# Reading an antibody interface, one round at a time

The target is a bacterial GST N-terminal domain-containing protein: MDLKLYYKETCPFCKKVLRFIEKKGIKDVELVDIKADEANEKYLIEKGGMDQVPCLFIDEKPMYESMDIIKFLDEKFQ

The starting binder is an antibody Fv with a heavy and a light chain: VH: QVQLQESGPGLVKPSETLSLTCTVSGFPVSRSNWHWVRQAPGKGLEWLGVIRPKASPLYNTPFTSRLTISVDTSKNQFSLKLSSVTAADTAVYYCAVMHDEAFAHWGQGTLVTVSS VL: EIVLTQSPDFQSVTPKEKVTITCRASQSVGIGLHWYQQKPDQSPKLLIKHAKTLLSGIPSRFSGSGSGTDFTLTINSLEAEDAATYYCQQTFKYPLTFGQGTKLEIK

Structure prediction before any mutation:
């Protein structure tokens, strides 16, 4: 299972997800900053369908909204 | 730009099932989470639940036994069924979607009256 | 469940006055608190997201502040078109919840 979290540092809901990942000690999620490289934002728009963060790609399929992302990670990494 | 439009019968008899459909334009229904919210006459807004195409739907606690939310990707629609209705279920029903985790887009709302 | 309590429930106001509406959350919602305006027979309209970010097209007389549990919507110079019901809402945690609403009327 390939997990990539697309985020930006100024997004408060991204910070909510990142804090959850840190608190739970989750290591198996790649963090992708959409402001660090223009290609990351282009991928998010093309594959996610929206220029919106946070977005967790689960095997290249998008999941939006921090509440759902946190629920998925909590269930996956119990 | 995403647009939402509720449709369904405006009158439902007590004990029957209230059934509504939200037609989505301008964005694939498979690529977001879709919500139902209602508002009884003269009352406030009440969140009913969400359908998430890649996860189970989630329902507000009072509705877990009566509410079903489903999606039809071929018609780009999602739907609400509320069983065993009473006069307390009379409300304007809205479909809505988030952008940046706030409800940026709402349908116009449809009044459903529960009456004999 | 996170309960949002608005104050006041109702206010009759004169144009050009400053109006303040408060929303208190029963537990922290961070900045996951939003404000909506609803006029009679209309759907809610998002005014402010994330406590203080104005949506495009919303007049600058509207502002929001707060974080955690205590939030404020301010209308700095009320106009007649601002007569409406205002709701706060949180999207921090399921179930999603709204405040009970604040109705503003023009004197």

Numbering is sequential along each chain and follows no antibody scheme. Binder residues are labelled heavy or light, and all others belong to the target.

The site spans helices bearing Pro12, Phe13, Lys16 and much of Ser66 to Glu75, strands bearing Ile58 and Lys61 to Met63, and loops around Met50 and Glu65. At the start, the heavy chain meets those loops, the light chain covers Pro12, Lys16 and Met67, and both reach Phe13 and Asp68.

Every structure and binding outcome here is computed, not measured. Each round makes replacements in the baseline, the best design so far, and is compared with it.

## Round 1: Heavy Arg31→Tyr + Asn33→Ala + Met98→Leu

Heavy Arg31 skims the target around Gly48, heavy Asn33 hydrogen-bonds to Glu65 and Asp68, and heavy Met98 rests against Glu65. Does replacing all three leave binding unchanged?

Prediction: No, computed binding goes up, and this variant becomes the baseline.

Heavy Tyr31 has no settled partner, heavy Ala33 only brushes Asp68, and heavy Leu98 stays against Glu65. The pose shifts, taking heavy Arg52 away from the like charge of Lys71 and giving heavy Glu101 a backbone hydrogen bond to Glu65, though those acids now sit close. The gain may come from this rearrangement, but no single replacement can claim it.

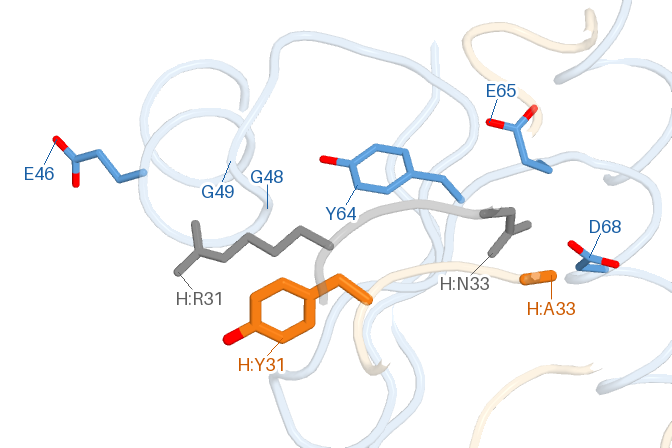
Heavy Arg31→Tyr + Asn33→Ala near target Gly48, Glu65 and Asp68, with old side chains gray, new ones orange and target residues blue. Only one of the repeated predictions is pictured each time, with dashes for its possible hydrogen bonds; a bond that most other predictions lack is treated as absent in the text.

## Round 2: Heavy Ser56→Thr

Heavy Ser56, in CDR-H2, hydrogen-bonds to Lys71 through its backbone. Does threonine tend to improve or spoil binding?

Prediction: It seems to do neither, so the baseline keeps serine.

Threonine makes the same bond. A backbone contact probably cares little about an extra methyl group on the side chain.

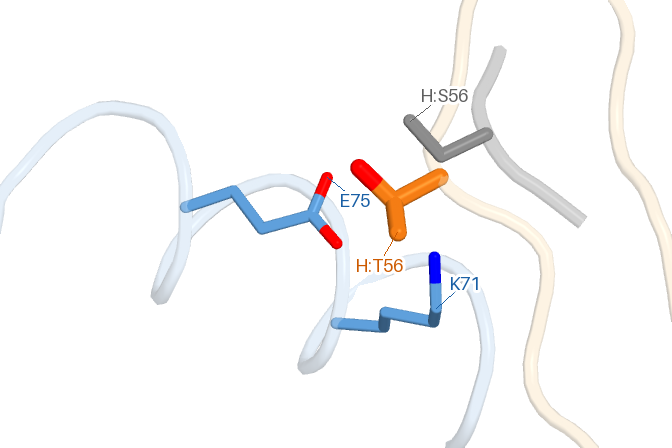
Heavy Ser56→Thr beside target Lys71 and Glu75.

## Round 3: Heavy Ala55→Leu

Next door, heavy Ala55 makes no lasting contact with the target. If it became leucine, would binding suffer?

Prediction: No, modelled binding would improve greatly, and the replacement joins the baseline.

Heavy Leu55 nestles against Met63, Asp68, Lys71 and Phe72. Its longer nonpolar side chain likely fills space that alanine cannot reach, shielding greasy surface from water. Elsewhere, heavy Phe27 and Tyr31 settle against Gly49 and Gly48 respectively, and heavy Glu101 gives up some packing.

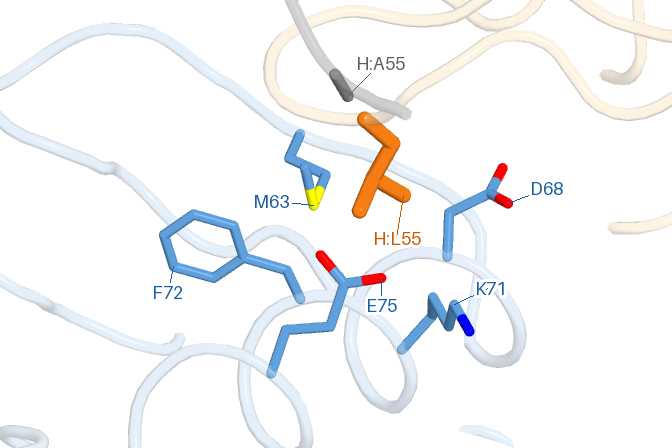
Heavy Ala55→Leu among target Met63, Asp68, Lys71 and Phe72.

## Round 4: Light Tyr94→Arg

Light Tyr94, in CDR-L3, lies against Met67 and Asp68 and hydrogen-bonds to the latter. How does an arginine variant compare with the baseline in affinity?

Prediction: Its expected affinity falls far short, and tyrosine stays.

Light Arg94 still touches Met67 and forms salt bridges with Glu65 and Asp68, which looks attractive. However, heavy Glu101 loses its backbone bond to Glu65, and light Ile31 leaves Phe13. The new charge pairs may not repay the loss of the ring's fit and the cost of stripping water from charged groups.

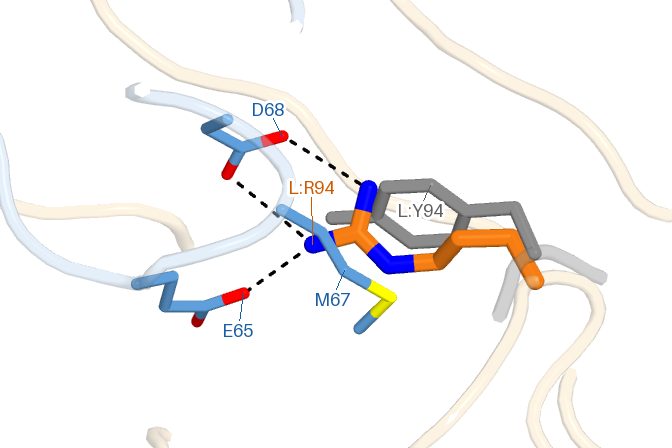
Light Tyr94→Arg with target Glu65, Met67 and Asp68.

## Round 5: Heavy Pro53→Phe + heavy Leu98→Asn + light His50→Leu

Heavy Pro53 grazes Pro62 and Met63, heavy Leu98 meets Glu65, and light His50 leans on Phe13. Do these replacements reduce the binder's hold?

Prediction: Yes, the modelled hold is sharply reduced, and none is kept.

Heavy Phe53 reaches Ile58 and Lys61, and the other two positions keep their partners, while heavy Lys54 loses Met63. These contacts hardly explain so large a drop. Removing proline might alter the shape of CDR-H2, but the three effects cannot be separated.

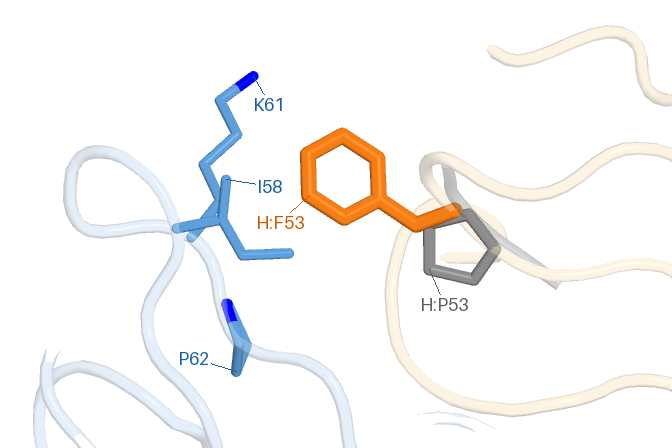
Heavy Pro53→Phe near target Ile58, Lys61 and Pro62.

## Round 6: Heavy Arg52→Ser

Heavy Arg52, in CDR-H2, presses against Asp68 and forms a salt bridge with it. Does serine leave binding unchanged?

Prediction: No, computed binding goes down, so arginine remains.

Heavy Ser52 has no stable contact, and heavy Lys54 slips off Phe72. Serine presumably lacks both the reach and the charge to engage Asp68.

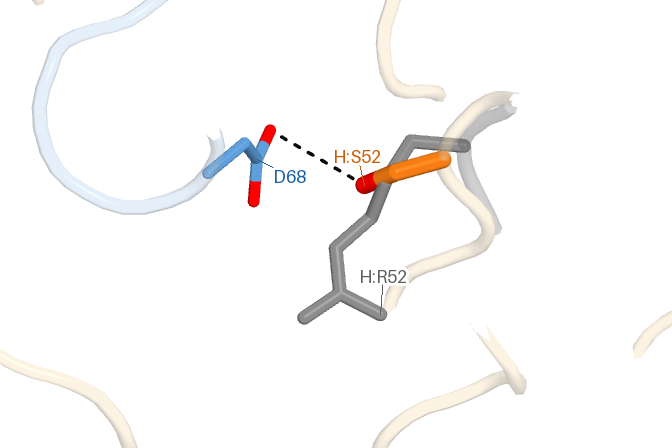
Heavy Arg52→Ser opposite target Asp68.

## Round 7: Heavy Leu98→Trp + light Phe92→Trp + light Tyr94→Lys

Heavy Leu98 touches Glu65, the backbone of light Phe92 hydrogen-bonds to Lys16, and light Tyr94 engages Met67 and Asp68. Does this combination tend to improve or spoil binding?

Prediction: It is expected to spoil binding badly, and the baseline stands.

No reliable pose emerges, so the new contacts are unknown. The bulky tryptophans could crowd the interface, and light 94 again trades a ring for a positive charge, but neither explanation is tested alone here.

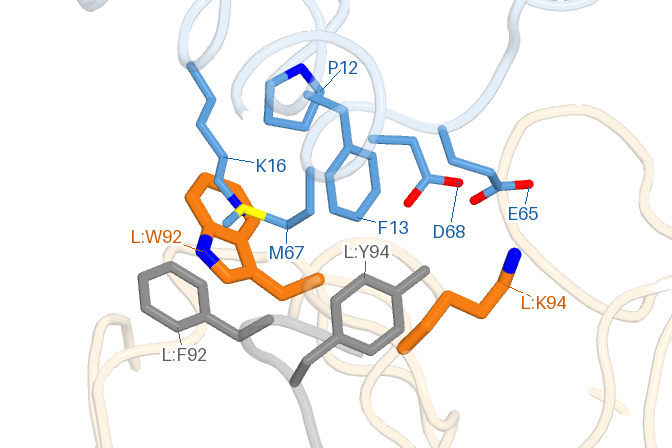
Light Phe92→Trp + Tyr94→Lys with target Phe13, Lys16, Met67 and Asp68.

## Round 8: Heavy Tyr31→Lys + heavy Leu98→Ala + light Thr91→Ser

In the baseline, heavy Tyr31 lies against Gly48 and Pro62, heavy Leu98 meets Glu65, and light Thr91 just reaches Met67. If all three were replaced, would binding suffer?

Prediction: Yes, modelled binding would suffer severely, and the variant is set aside.

The binder cannot be placed with confidence. Each replacement removes a ring or trims a side chain, so lost packing is a plausible cause.

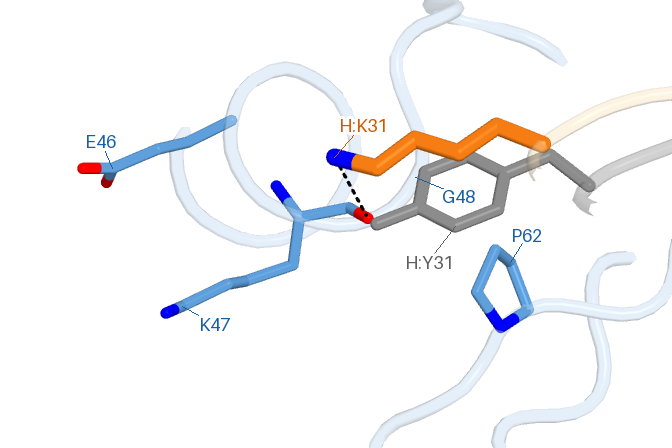
Heavy Tyr31→Lys near target Glu46, Lys47, Gly48 and Pro62.

## Round 9: Heavy Tyr31→Arg + heavy Asp100→Glu + light Tyr94→Gly

Heavy Asp100, in CDR-H3, makes a backbone hydrogen bond to Gln52. Heavy Tyr31 covers Gly48 and Pro62, and light Tyr94 covers Met67 and Asp68. How does this variant's affinity compare with the baseline's?

Prediction: It falls far below in computed affinity, so nothing carries forward.

Again, the pose is too uncertain to read. Glycine removes the whole side chain at light 94, making it a reasonable suspect, though either heavy replacement may contribute.

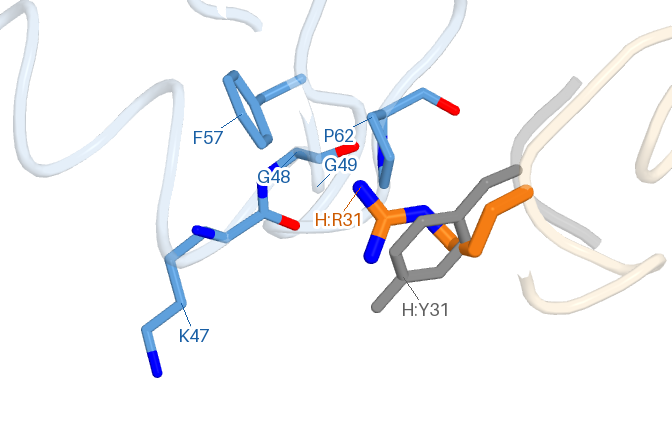
Heavy Tyr31→Arg, laid onto the earlier design's pose, near target Gly48, Phe57 and Pro62.

## Round 10: Heavy Leu55→Ile

Heavy Leu55 sits among Met63, Asp68, Lys71 and Phe72. Does its isomer, isoleucine, reduce the binder's hold?

Prediction: Yes, the predicted hold is reduced, and leucine stays.

Heavy Ile55 touches the same residues, but heavy Lys54 loses Met63. Isoleucine branches closer to the backbone, which may worsen the fit and nudge its neighbour. Shape seems to matter here as well as greasiness.

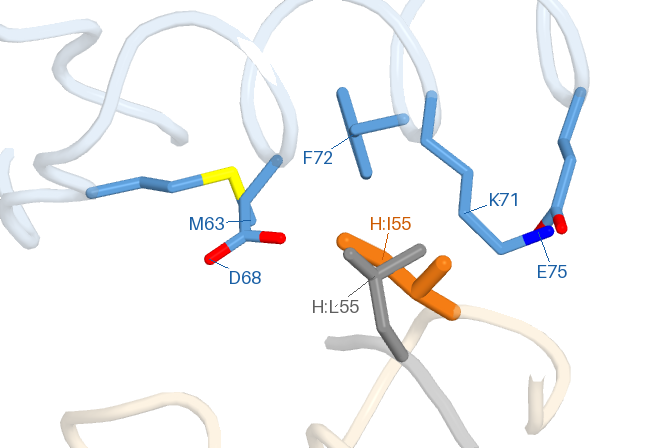
Heavy Leu55→Ile among target Met63, Asp68, Lys71 and Phe72.

## Round 11: Light Tyr94→Asn

Light Tyr94 offers Met67 and Asp68 a broad ring, and Asp68 a hydrogen bond too. Does asparagine, which can also hydrogen-bond, leave binding unchanged?

Prediction: No, computed binding drops steeply, and the baseline keeps tyrosine.

This replacement alone leaves no trustworthy pose. Together with the arginine result, it suggests that a polar group is not enough without tyrosine's flat ring.

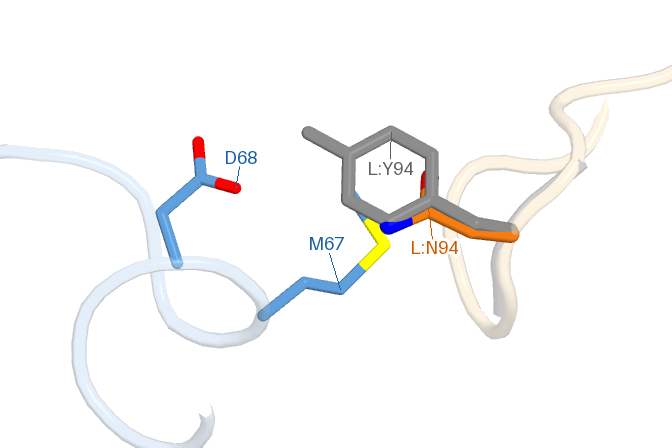
Light Tyr94→Asn, laid onto the earlier design's pose, beside target Met67 and Asp68.

## Round 12: Heavy Tyr31→Glu

Heavy Tyr31, in CDR-H1, rests on Gly48 and Pro62. Does glutamate tend to improve or spoil binding?

Prediction: It tends to spoil modelled binding and is not adopted.

Heavy Glu31 only skims Pro62 and Tyr64, and heavy Phe27 loses Gly49. A surface of glycine and proline probably suits a ring better than a carboxylate that prefers water.

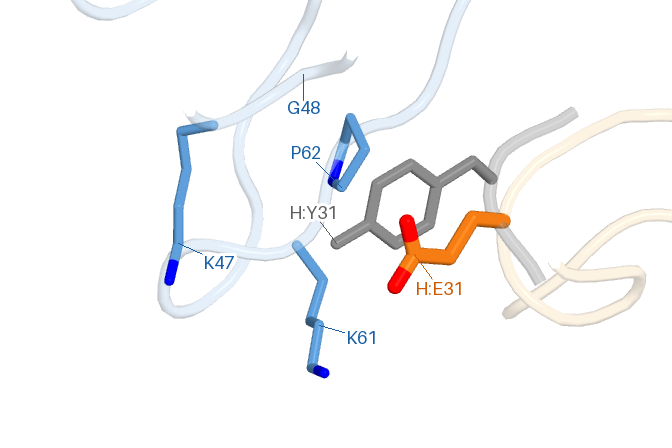
Heavy Tyr31→Glu near target Lys47, Gly48, Lys61 and Pro62.

## Round 13: Heavy Phe27→Thr + Ser32→Ile + Arg52→Asn

Heavy Phe27 covers Gly49 and Met50, heavy Ser32 brushes Met50 and Tyr64, and heavy Arg52 pairs with Asp68. If these replacements were made, would binding suffer?

Prediction: Yes, binding would be expected to suffer, so the baseline stands.

Heavy Thr27 and Ile32 find no steady partners, and heavy Asn52 only grazes Met63 and Asp68. Gains elsewhere, including a hydrogen bond from heavy Ser56 to Lys71, apparently cannot offset the lost packing and salt bridge.

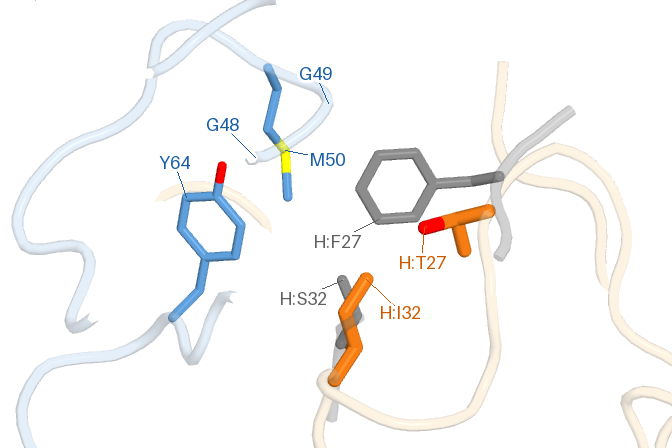
Heavy Phe27→Thr + Ser32→Ile with target Gly48, Gly49, Met50 and Tyr64.

## Round 14: Light His50→Val

Light His50, in CDR-L2, sits against Phe13. How does a valine variant compare with the baseline in affinity?

Prediction: Its computed affinity falls short, and histidine remains.

Light Val50 still meets Phe13, but light Ile31 no longer does. Histidine's flat ring may support this cluster better than an aliphatic side chain, an idea that also fits the leucine in round 5.

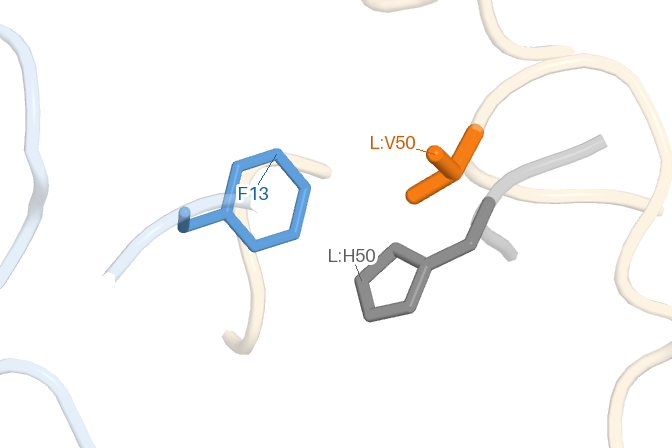
Light His50→Val beside target Phe13.

## Round 15: Heavy Lys54→Phe

Heavy Lys54, in CDR-H2, stretches across Ile58, Met63 and Phe72. Does phenylalanine reduce the binder's hold?

Prediction: No, the modelled hold becomes firmer, and this variant is the new baseline.

Heavy Phe54 keeps those partners and adds Lys61. This largely nonpolar patch likely suits an aromatic ring better than a flexible chain with a charged tip.

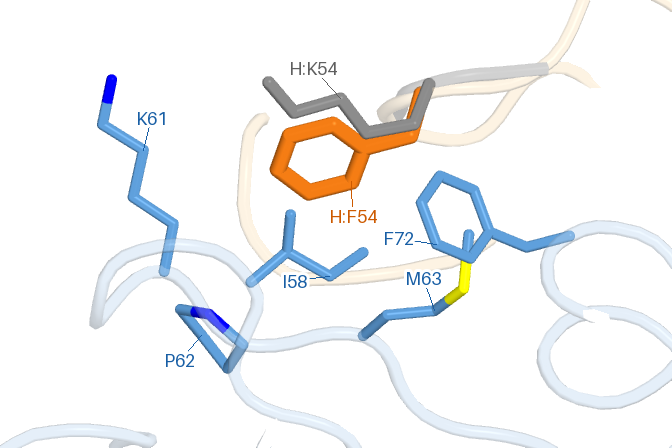
Heavy Lys54→Phe among target Ile58, Lys61, Met63 and Phe72.

## Round 16: Heavy Phe27→Leu + Phe54→Ile + Glu101→Leu

Heavy Phe27 covers Gly49 and Met50, and heavy Phe54 fills the patch just described. Heavy Glu101 touches Phe13, makes a backbone hydrogen bond to Glu65, and bonds to both the side chain and backbone of Ser66. Does replacing all three leave binding unchanged?

Prediction: No, computed binding goes down sharply, and the baseline is retained.

Heavy Leu27 keeps only Met50, and heavy Ile54 only Ile58 and Phe72. Heavy Leu101 still meets Phe13 and Glu65 and removes a like-charge pairing, but loses the Ser66 bonds. Those bonds and the missing rings may all contribute.

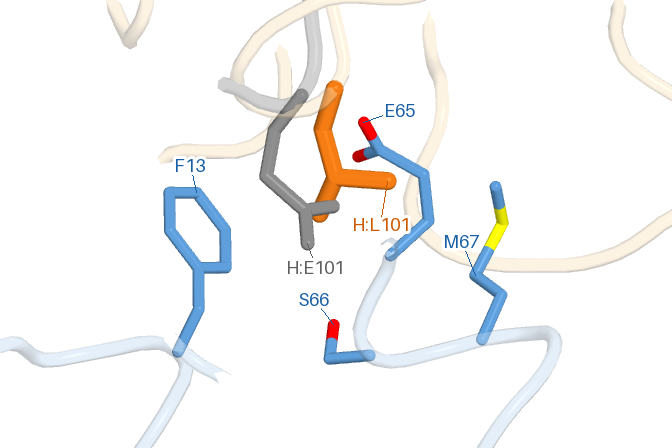
Heavy Glu101→Leu with target Phe13, Glu65, Ser66 and Met67.

## What this target wants from a binder

The best design comes from round 15 and is predicted to bind far better than the start. It carries heavy Arg31→Tyr + Asn33→Ala + Lys54→Phe + Ala55→Leu + Met98→Leu, and its interface is modelled with confidence.

Its sequence is: VH: QVQLQESGPGLVKPSETLSLTCTVSGFPVSYSAWHWVRQAPGKGLEWLGVIRPFLSPLYNTPFTSRLTISVDTSKNQFSLKLSSVTAADTAVYYCAVLHDEAFAHWGQGTLVTVSS VL: EIVLTQSPDFQSVTPKEKVTITCRASQSVGIGLHWYQQKPDQSPKLLIKHAKTLLSGIPSRFSGSGSGTDFTLTINSLEAEDAATYYCQQTFKYPLTFGQGTKLEIK

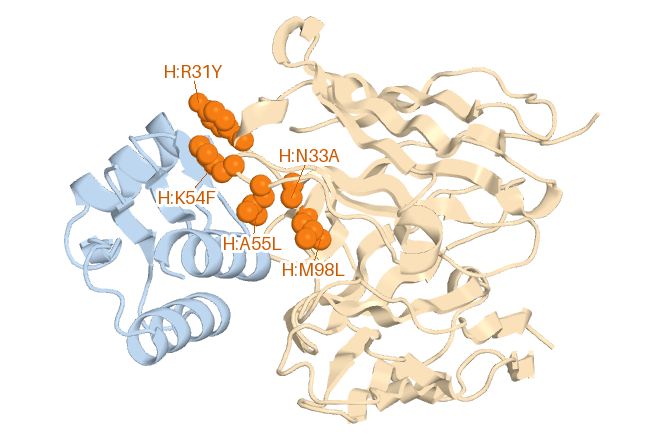
The final complex, with the target pale blue, the binder pale orange and side chains that differ from the start as orange spheres.

The predictions favor well-fitted nonpolar side chains over the target patch of Ile58, Met63 and Phe72, with phenylalanine at heavy 54 and especially leucine at heavy 55. Around Asp68, they favor a salt bridge from heavy Arg52 and a hydrogen bond from light Tyr94, whose ring also covers Met67. They prefer rings at heavy 31, against Gly48 and Pro62, and at light 50, against Phe13.

The favored interface also keeps heavy Phe27 over Gly49 and Met50, heavy Leu98 against Glu65, and heavy Glu101 bonded to Ser66. These positions change only in combinations, so their individual worth is less certain.

The predictions argue against replacing light Tyr94, shortening heavy Arg52, putting an acid at heavy 31 or moving the branch point at heavy 55. On this target, a side chain's shape appears to count for more than how many partners it touches.